This study passage concerns a putative quinol monooxygenase from Minwuia sp., possibly one domain of the full protein. The binder is a nanobody of 112 residues.

Target sequence: MSVVVLLEFKCRQEAYDGLKQTMSAILPDTAKFAGCEQIHAAADDENHSIVLYEVWDAVASQQKYIGWRQETGLMETLGPALREPPAVRTMNVLSF
Starting nanobody: EVQLVESGGGLVQAGGSLRLSCVASGIDLSLVYVAWYRQPPGNERDWVATIHKERIQLADSVKGRFTVSRDNAKNTLYLQMNSLEPEDTATYYCWDYFNQIWGQGTLVTVSS

Residues are numbered sequentially along each chain shown. The target site is mostly helical, with Gln63, Ile66, Gln70, Met75 and Leu78 beside the acidic Glu71 and Glu76. Gly79 and Pro80 follow, and Pro85, Pro86 and Val88 lie nearby. Throughout, substitutions are in the binder, and the residues they touch are the target's. Structures and outcomes alike are computed: a structure prediction model's interface score sets each verdict, and nothing here has been measured.

Q: His52, in CDR2, lies against Gln70 and Glu76 and hydrogen-bonds to Glu76. Phe98, in CDR3, covers Gln63, Ile66 and Gly67. Would you expect His52Arg with Phe98Arg to destabilise the binder–target complex?

A: Yes, the complex is predicted to be destabilised, so the working design stays as it was. Arg52 gains salt bridges with Glu71 and Glu76, but Arg98 keeps only Gly67. A charged side chain probably suits the greasy surface of Ile66 poorly, though the pair was not separated.

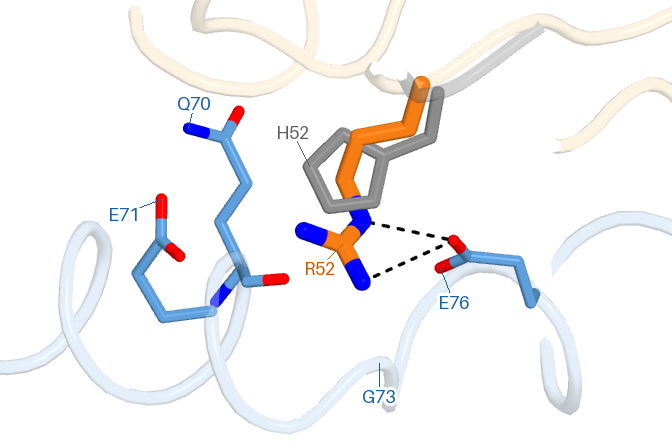
His52Arg, old side chain gray and new one orange, near the target's Gln70, Glu71, Gly73 and Glu76 in blue. The close-ups each come from a single predicted structure, whose polar contacts are dashed; the discussion ignores those that don't recur across predictions.

Q: Tyr97, in CDR3, rests on Ile66, Gln70 and Met75, next to Phe98 on its own patch. Up, down, or flat: binding after Tyr97Leu and Phe98Arg?

A: Down, and by a wide margin in the prediction; neither substitution is kept. The model no longer places the binder with confidence, so there are no new contacts to read. Loss of two aromatic rings is a possible cause.

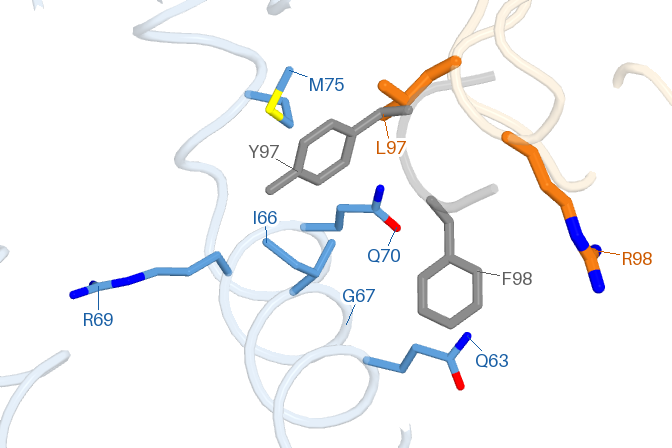
Tyr97Leu and Phe98Arg, near the target's Ile66, Gln70 and Met75.

Q: Tyr33, in CDR1, lies against Gln70, Met75 and Glu76. Its backbone hydrogen-bonds to Gln70, and its side chain to the backbone of Met75. What does Tyr33Lys, together with Tyr97Asn, do to binding?

A: It is predicted to weaken binding severely, and the working design stands. Again the placement is too uncertain to interpret. Both changes swap an aromatic ring for a polar or charged group, which may suit Met75 less well.

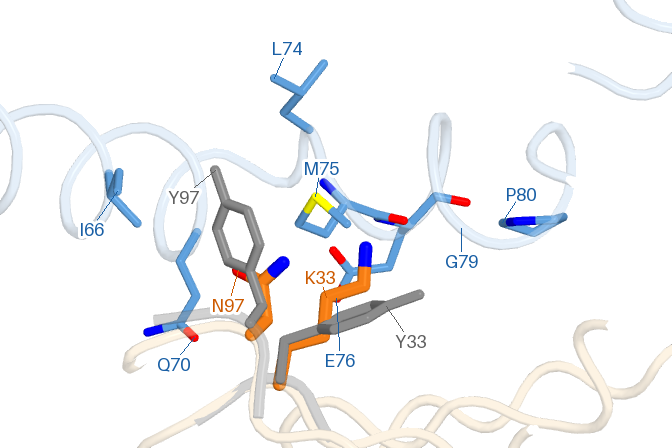
Tyr33Lys and Tyr97Asn, with the variant laid onto the earlier design's pose, near the target's Gln70, Met75 and Glu76.

Q: Val32, in CDR1, only grazes Gln70. In CDR3, Trp95 covers Met75, Pro85 and Pro86, while Gln100 lies against Val88. If Val32His, Trp95Val and Gln100Glu were the only differences from the working design, would binding remain the same?

A: No, it is predicted to decrease, and the trio is dropped. The binder shifts on the target. Val95 reaches only Pro85, His32 finds no lasting partner, and Glu100 sits near Glu84. Repulsion between those two acids may contribute, but the round cannot single out one change.

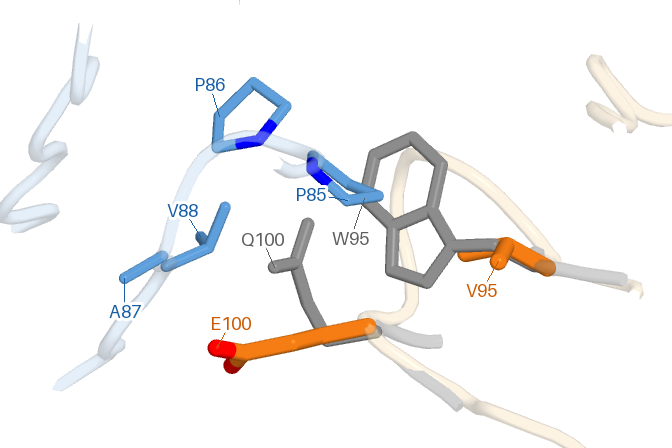
Gln100Glu and Trp95Val, with the old binder laid onto the new pose, near the target's Pro85, Pro86, Ala87 and Val88.

Q: Tyr97 still rests on Ile66, Gln70 and Met75. I would appreciate it if you could let me know whether the Tyr97Thr substitution, made alone, tends to improve or spoil binding to the target.

A: It is predicted to spoil it, so Tyr97 remains. Thr97 touches only Met75, and Trp95 loses its own contact there. The likely reason is size: threonine is too small to cover what the tyrosine ring covered. Here the effect belongs to position 97 alone.

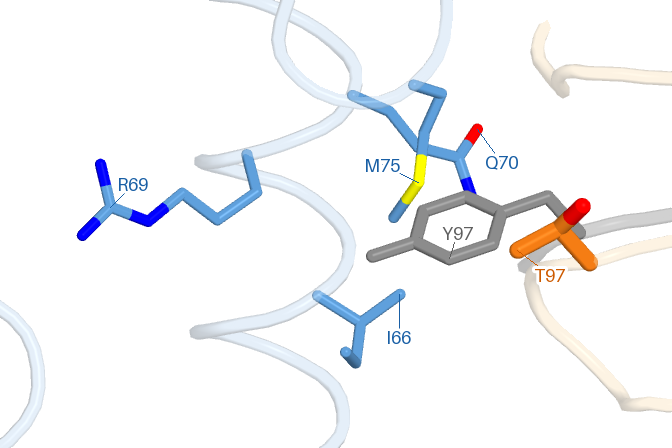
Tyr97Thr, near the target's Ile66, Arg69, Gln70 and Met75.

Q: Arg55, in CDR2, forms a salt bridge with Glu76; Tyr33 and Tyr97 hold the contacts already described. Would you expect Tyr33Arg, Arg55Tyr and Tyr97Pro together to destabilise the binder–target complex?

A: Yes, the predicted loss is large, and the working design is unchanged. No trustworthy placement emerges, so contacts cannot explain the result. Removing the positive charge opposite Glu76 is one plausible factor among three.

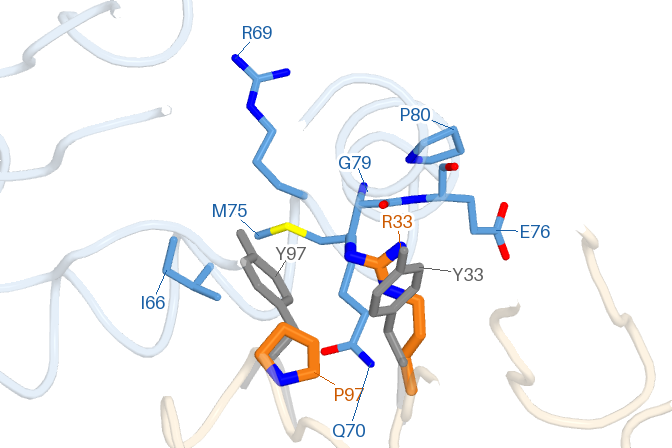
Tyr33Arg and Tyr97Pro, near the target's Ile66, Gln70, Met75 and Glu76.

Q: Tyr33 touches Gln70, Met75 and Glu76; His52 touches Gln70 and Glu76; Phe98 covers Gln63, Ile66 and Gly67. Up, down, or flat: binding after Tyr33Val, His52Phe and Phe98Leu?

A: Up, by prediction, and all three substitutions are carried forward. Val33 keeps its backbone hydrogen bond to Gln70 and its contact with Met75. Phe52 lies against Gln70 and Glu71, and Leu98 still covers Gln63 and Ile66. Arg55 also gains a hydrogen bond to the backbone of Gln70. Nonpolar side chains seem to suit these spots, but the credit is shared.

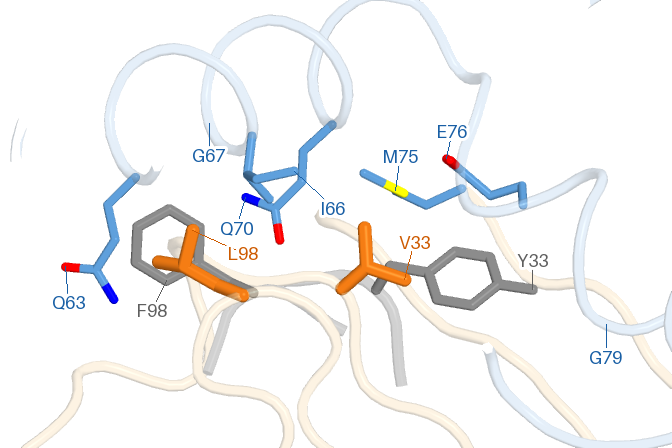
Tyr33Val and Phe98Leu, near the target's Gln63, Ile66, Gln70 and Met75.

Q: In the new working design, Val32 grazes Gln70, while Arg55 bonds to the backbone of Gln70 and pairs with Glu76. What does Val32Thr with Arg55Glu do to binding?

A: It is predicted to weaken binding greatly, so neither is kept. Thr32 gains a hydrogen bond to Gln70, yet Glu55 holds on to nothing. A negative charge facing Glu71 and Glu76 is probably unwelcome, although the two changes were not tested apart.

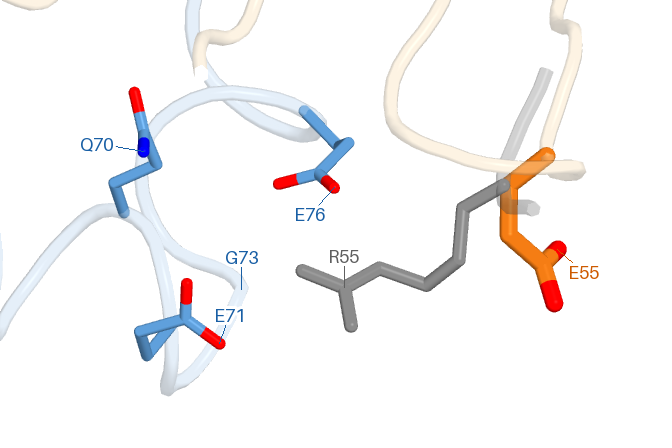
Arg55Glu, near the target's Gln70, Glu71, Gly73 and Glu76.

Q: Lys53, in CDR2, forms a salt bridge with Glu71, beside Arg55 with its bonds to Gln70 and Glu76. Val32 still grazes Gln70. If Val32Leu, Lys53Arg and Arg55Tyr were the only differences from the working design, would binding remain the same?

A: No, a large decrease is predicted, and the working design stays. Arg53 preserves the salt bridge, but Tyr55 touches Glu71 and gives up the pairing with Glu76. The binder shifts, and residues 31 and 33 lose their backbone bonds to Gln70. The lost charge at 55 may matter most, but that is unproven.

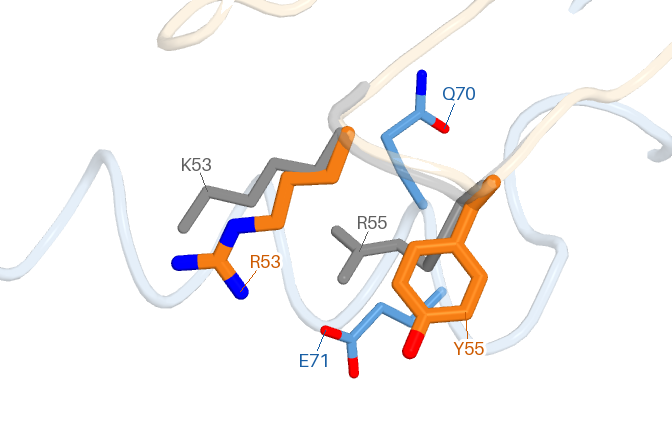
Arg55Tyr and Lys53Arg, with the old binder laid onto the new pose, near the target's Gln70 and Glu71.

Q: Trp95 now meets only Pro85, Tyr97 covers Met75 and Leu78, and Val32 grazes Gln70. I would appreciate it if you could let me know whether Val32Arg, Trp95Met and Tyr97Leu tend to improve or spoil binding to the target.

A: They are predicted to spoil it badly, and none is adopted. Met95 keeps Pro85 and Arg32 has no stable contact, while Leu97 hardly reaches Met75, Gly79 or Pro86. The missing tyrosine ring is a reasonable suspect.

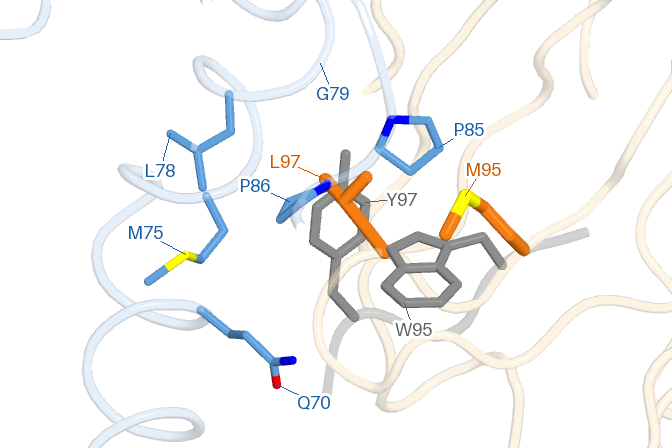
Tyr97Leu and Trp95Met, near the target's Met75, Leu78, Gly79, Pro85 and Pro86.

Q: Val33 touches Gln70 and Met75 and has its backbone bond to Gln70; Phe52 lies on Gln70 and Glu71; Trp95 meets Pro85. Would you expect Val33Tyr, Phe52Asn and Trp95Ile to destabilise the binder–target complex?

A: Yes, the complex is predicted to be less stable, so the working design holds. Tyr33 bonds to the backbone of Met75 but loses Gln70. Asn52 bonds to Glu76, and Ile95 keeps Pro85. Asparagine's smaller, polar side chain may replace the phenylalanine surface poorly, but the changes are entangled.

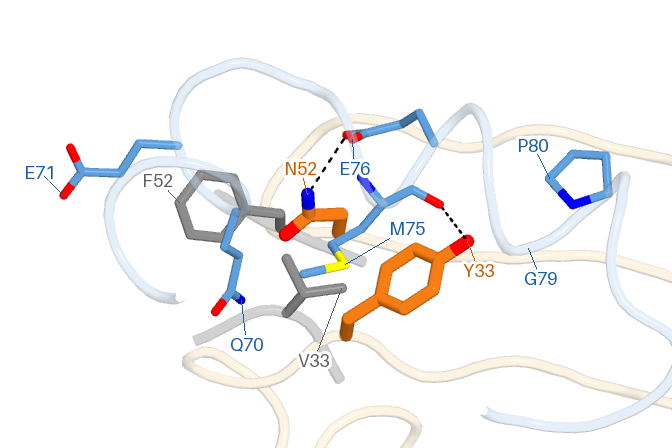
Val33Tyr and Phe52Asn, near the target's Gln70, Glu71, Met75 and Glu76.

Q: Val32 grazes Gln70, and Phe52 lies on Gln70 and Glu71. Up, down, or flat: binding after Val32Asp and Phe52Tyr?

A: Down, according to the prediction, and both are discarded. Tyr52 keeps the old contacts and even adds a hydrogen bond to Glu71; Asp32 still only skims Gln70. These contacts do not explain the loss. An extra negative charge near an acidic surface is one possibility.

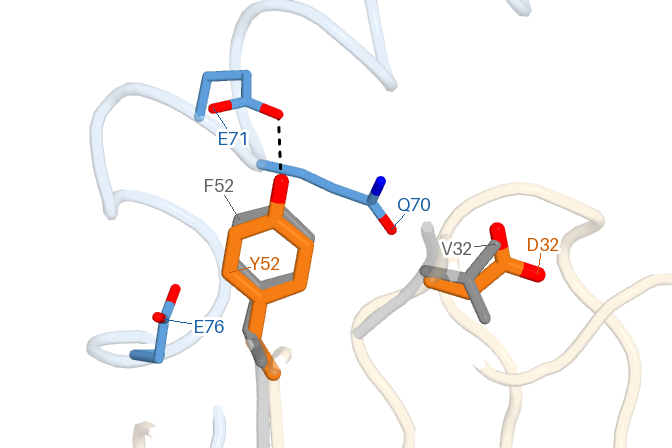
Phe52Tyr and Val32Asp, near the target's Gln70, Glu71 and Glu76.

Q: Leu31, in CDR1, bonds to Gln70 through its backbone, and Leu98 covers Gln63 and Ile66. What does Leu31Thr with Leu98Ala do to binding?

A: It is predicted to strengthen binding, and both substitutions join the working design. Thr31 keeps the backbone bond, while Ala98 only skims Ile66 and Gln70. Arg55 gains a bond to the backbone of Glu71, and Tyr97 trades Met75 for Pro86. The contacts give no clear reason for the gain.

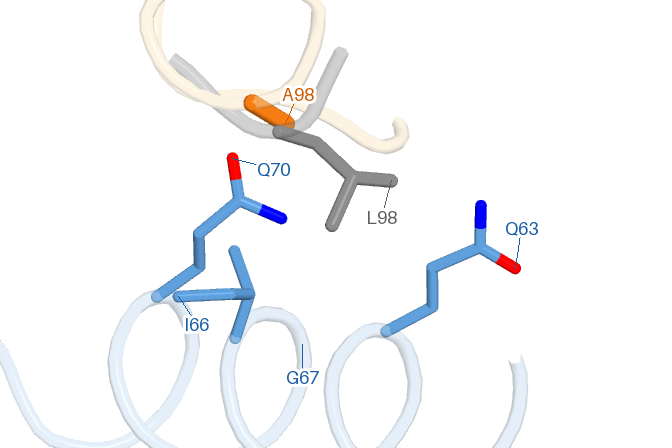
Leu98Ala, near the target's Gln63, Ile66, Gly67 and Gln70.

Q: Trp95 rests on Pro85. If Trp95Leu were the only difference from the working design, would binding remain the same?

A: No, it is predicted to increase, and Leu95 is carried forward. Leu95 itself has no lasting target contact. Yet Tyr97 regains Met75 and bonds to the backbone of Gly79, and Ala98 settles on Ile66. The smaller side chain may give its neighbours room.

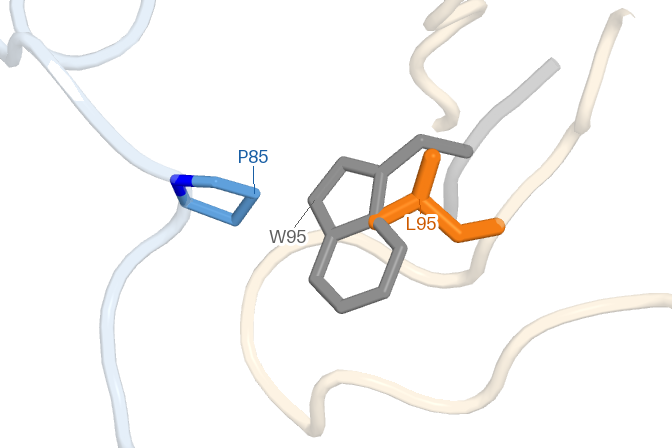
Trp95Leu, near the target's Pro85.

Q: Thr50, in CDR2, touches Glu76, and Phe52 lies on Gln70 and Glu71. I would appreciate it if you could let me know whether Thr50Tyr and Phe52Asn tend to improve or spoil binding to the target.

A: They are predicted to spoil it severely, and the working design remains. The binder's placement becomes unreliable, so the cause stays open. Tyrosine's bulk at 50 could be hard to fit.

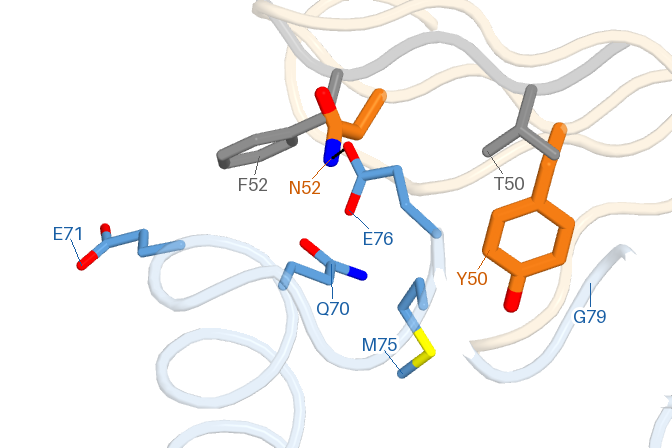
Phe52Asn and Thr50Tyr, near the target's Gln70, Glu71, Met75 and Glu76.

Q: Thr50 touches Glu76; Arg55 bonds to the backbones of Gln70 and Glu71 and pairs with Glu76; Ala98 rests on Ile66 and Met75. Would you expect Thr50Gly, Arg55Gln and Ala98Ile to destabilise the binder–target complex?

A: Yes, strongly so by prediction, and all three are rejected. No dependable placement remains to examine. Glutamine cannot supply arginine's positive charge, which may be part of the reason.

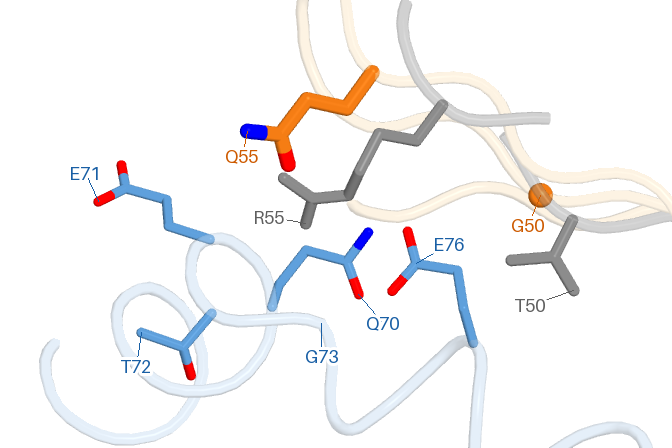
Arg55Gln and Thr50Gly, near the target's Gln70, Glu71 and Glu76.

The best design overall is therefore the one reached with Trp95Leu. It differs from the start by Leu31Thr, Tyr33Val, His52Phe, Trp95Leu and Phe98Ala, and its predicted binding is far stronger.

Final nanobody: EVQLVESGGGLVQAGGSLRLSCVASGIDLSTVVVAWYRQPPGNERDWVATIFKERIQLADSVKGRFTVSRDNAKNTLYLQMNSLEPEDTATYYCLDYANQIWGQGTLVTVSS

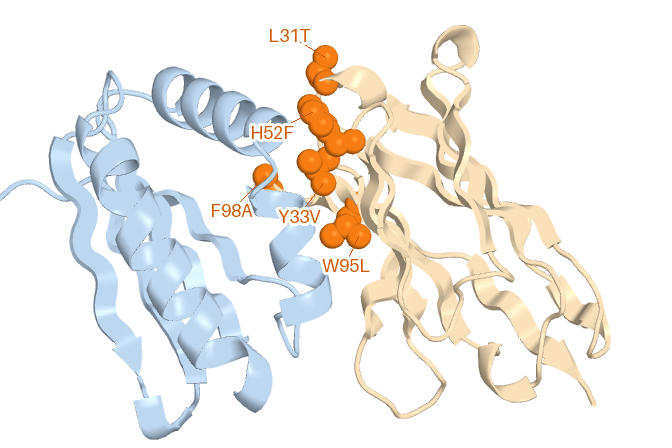
The whole final complex, target pale blue and binder pale orange, with the side chains that differ from the start as orange spheres.

Q: What does this target want from a binder?

A: The predictions favor a tyrosine at 97, against Met75, Leu78 and Pro86. Threonine alone weakens predicted binding there, and every other replacement sat in a losing set. They also favor positive charge facing the acidic helix: Arg55 toward Glu76 and Lys53 toward Glu71. Glutamate, tyrosine and glutamine at 55 all came with large predicted losses, though never alone.

A nonpolar valine at 33 and phenylalanine at 52 fit the best design, with the backbones of 31 and 33 bonding to Gln70. At 98, small alanine is favored, while arginine and isoleucine appeared only in losing sets. Leucine at 95 is the one gain isolated to a single change. Thr50 is best left alone, on thinner evidence.

What to avoid is added negative charge near Glu71, Glu76 or Glu84, and the loss of Tyr97's ring. Extra contacts alone are no guarantee: several losing variants gained them.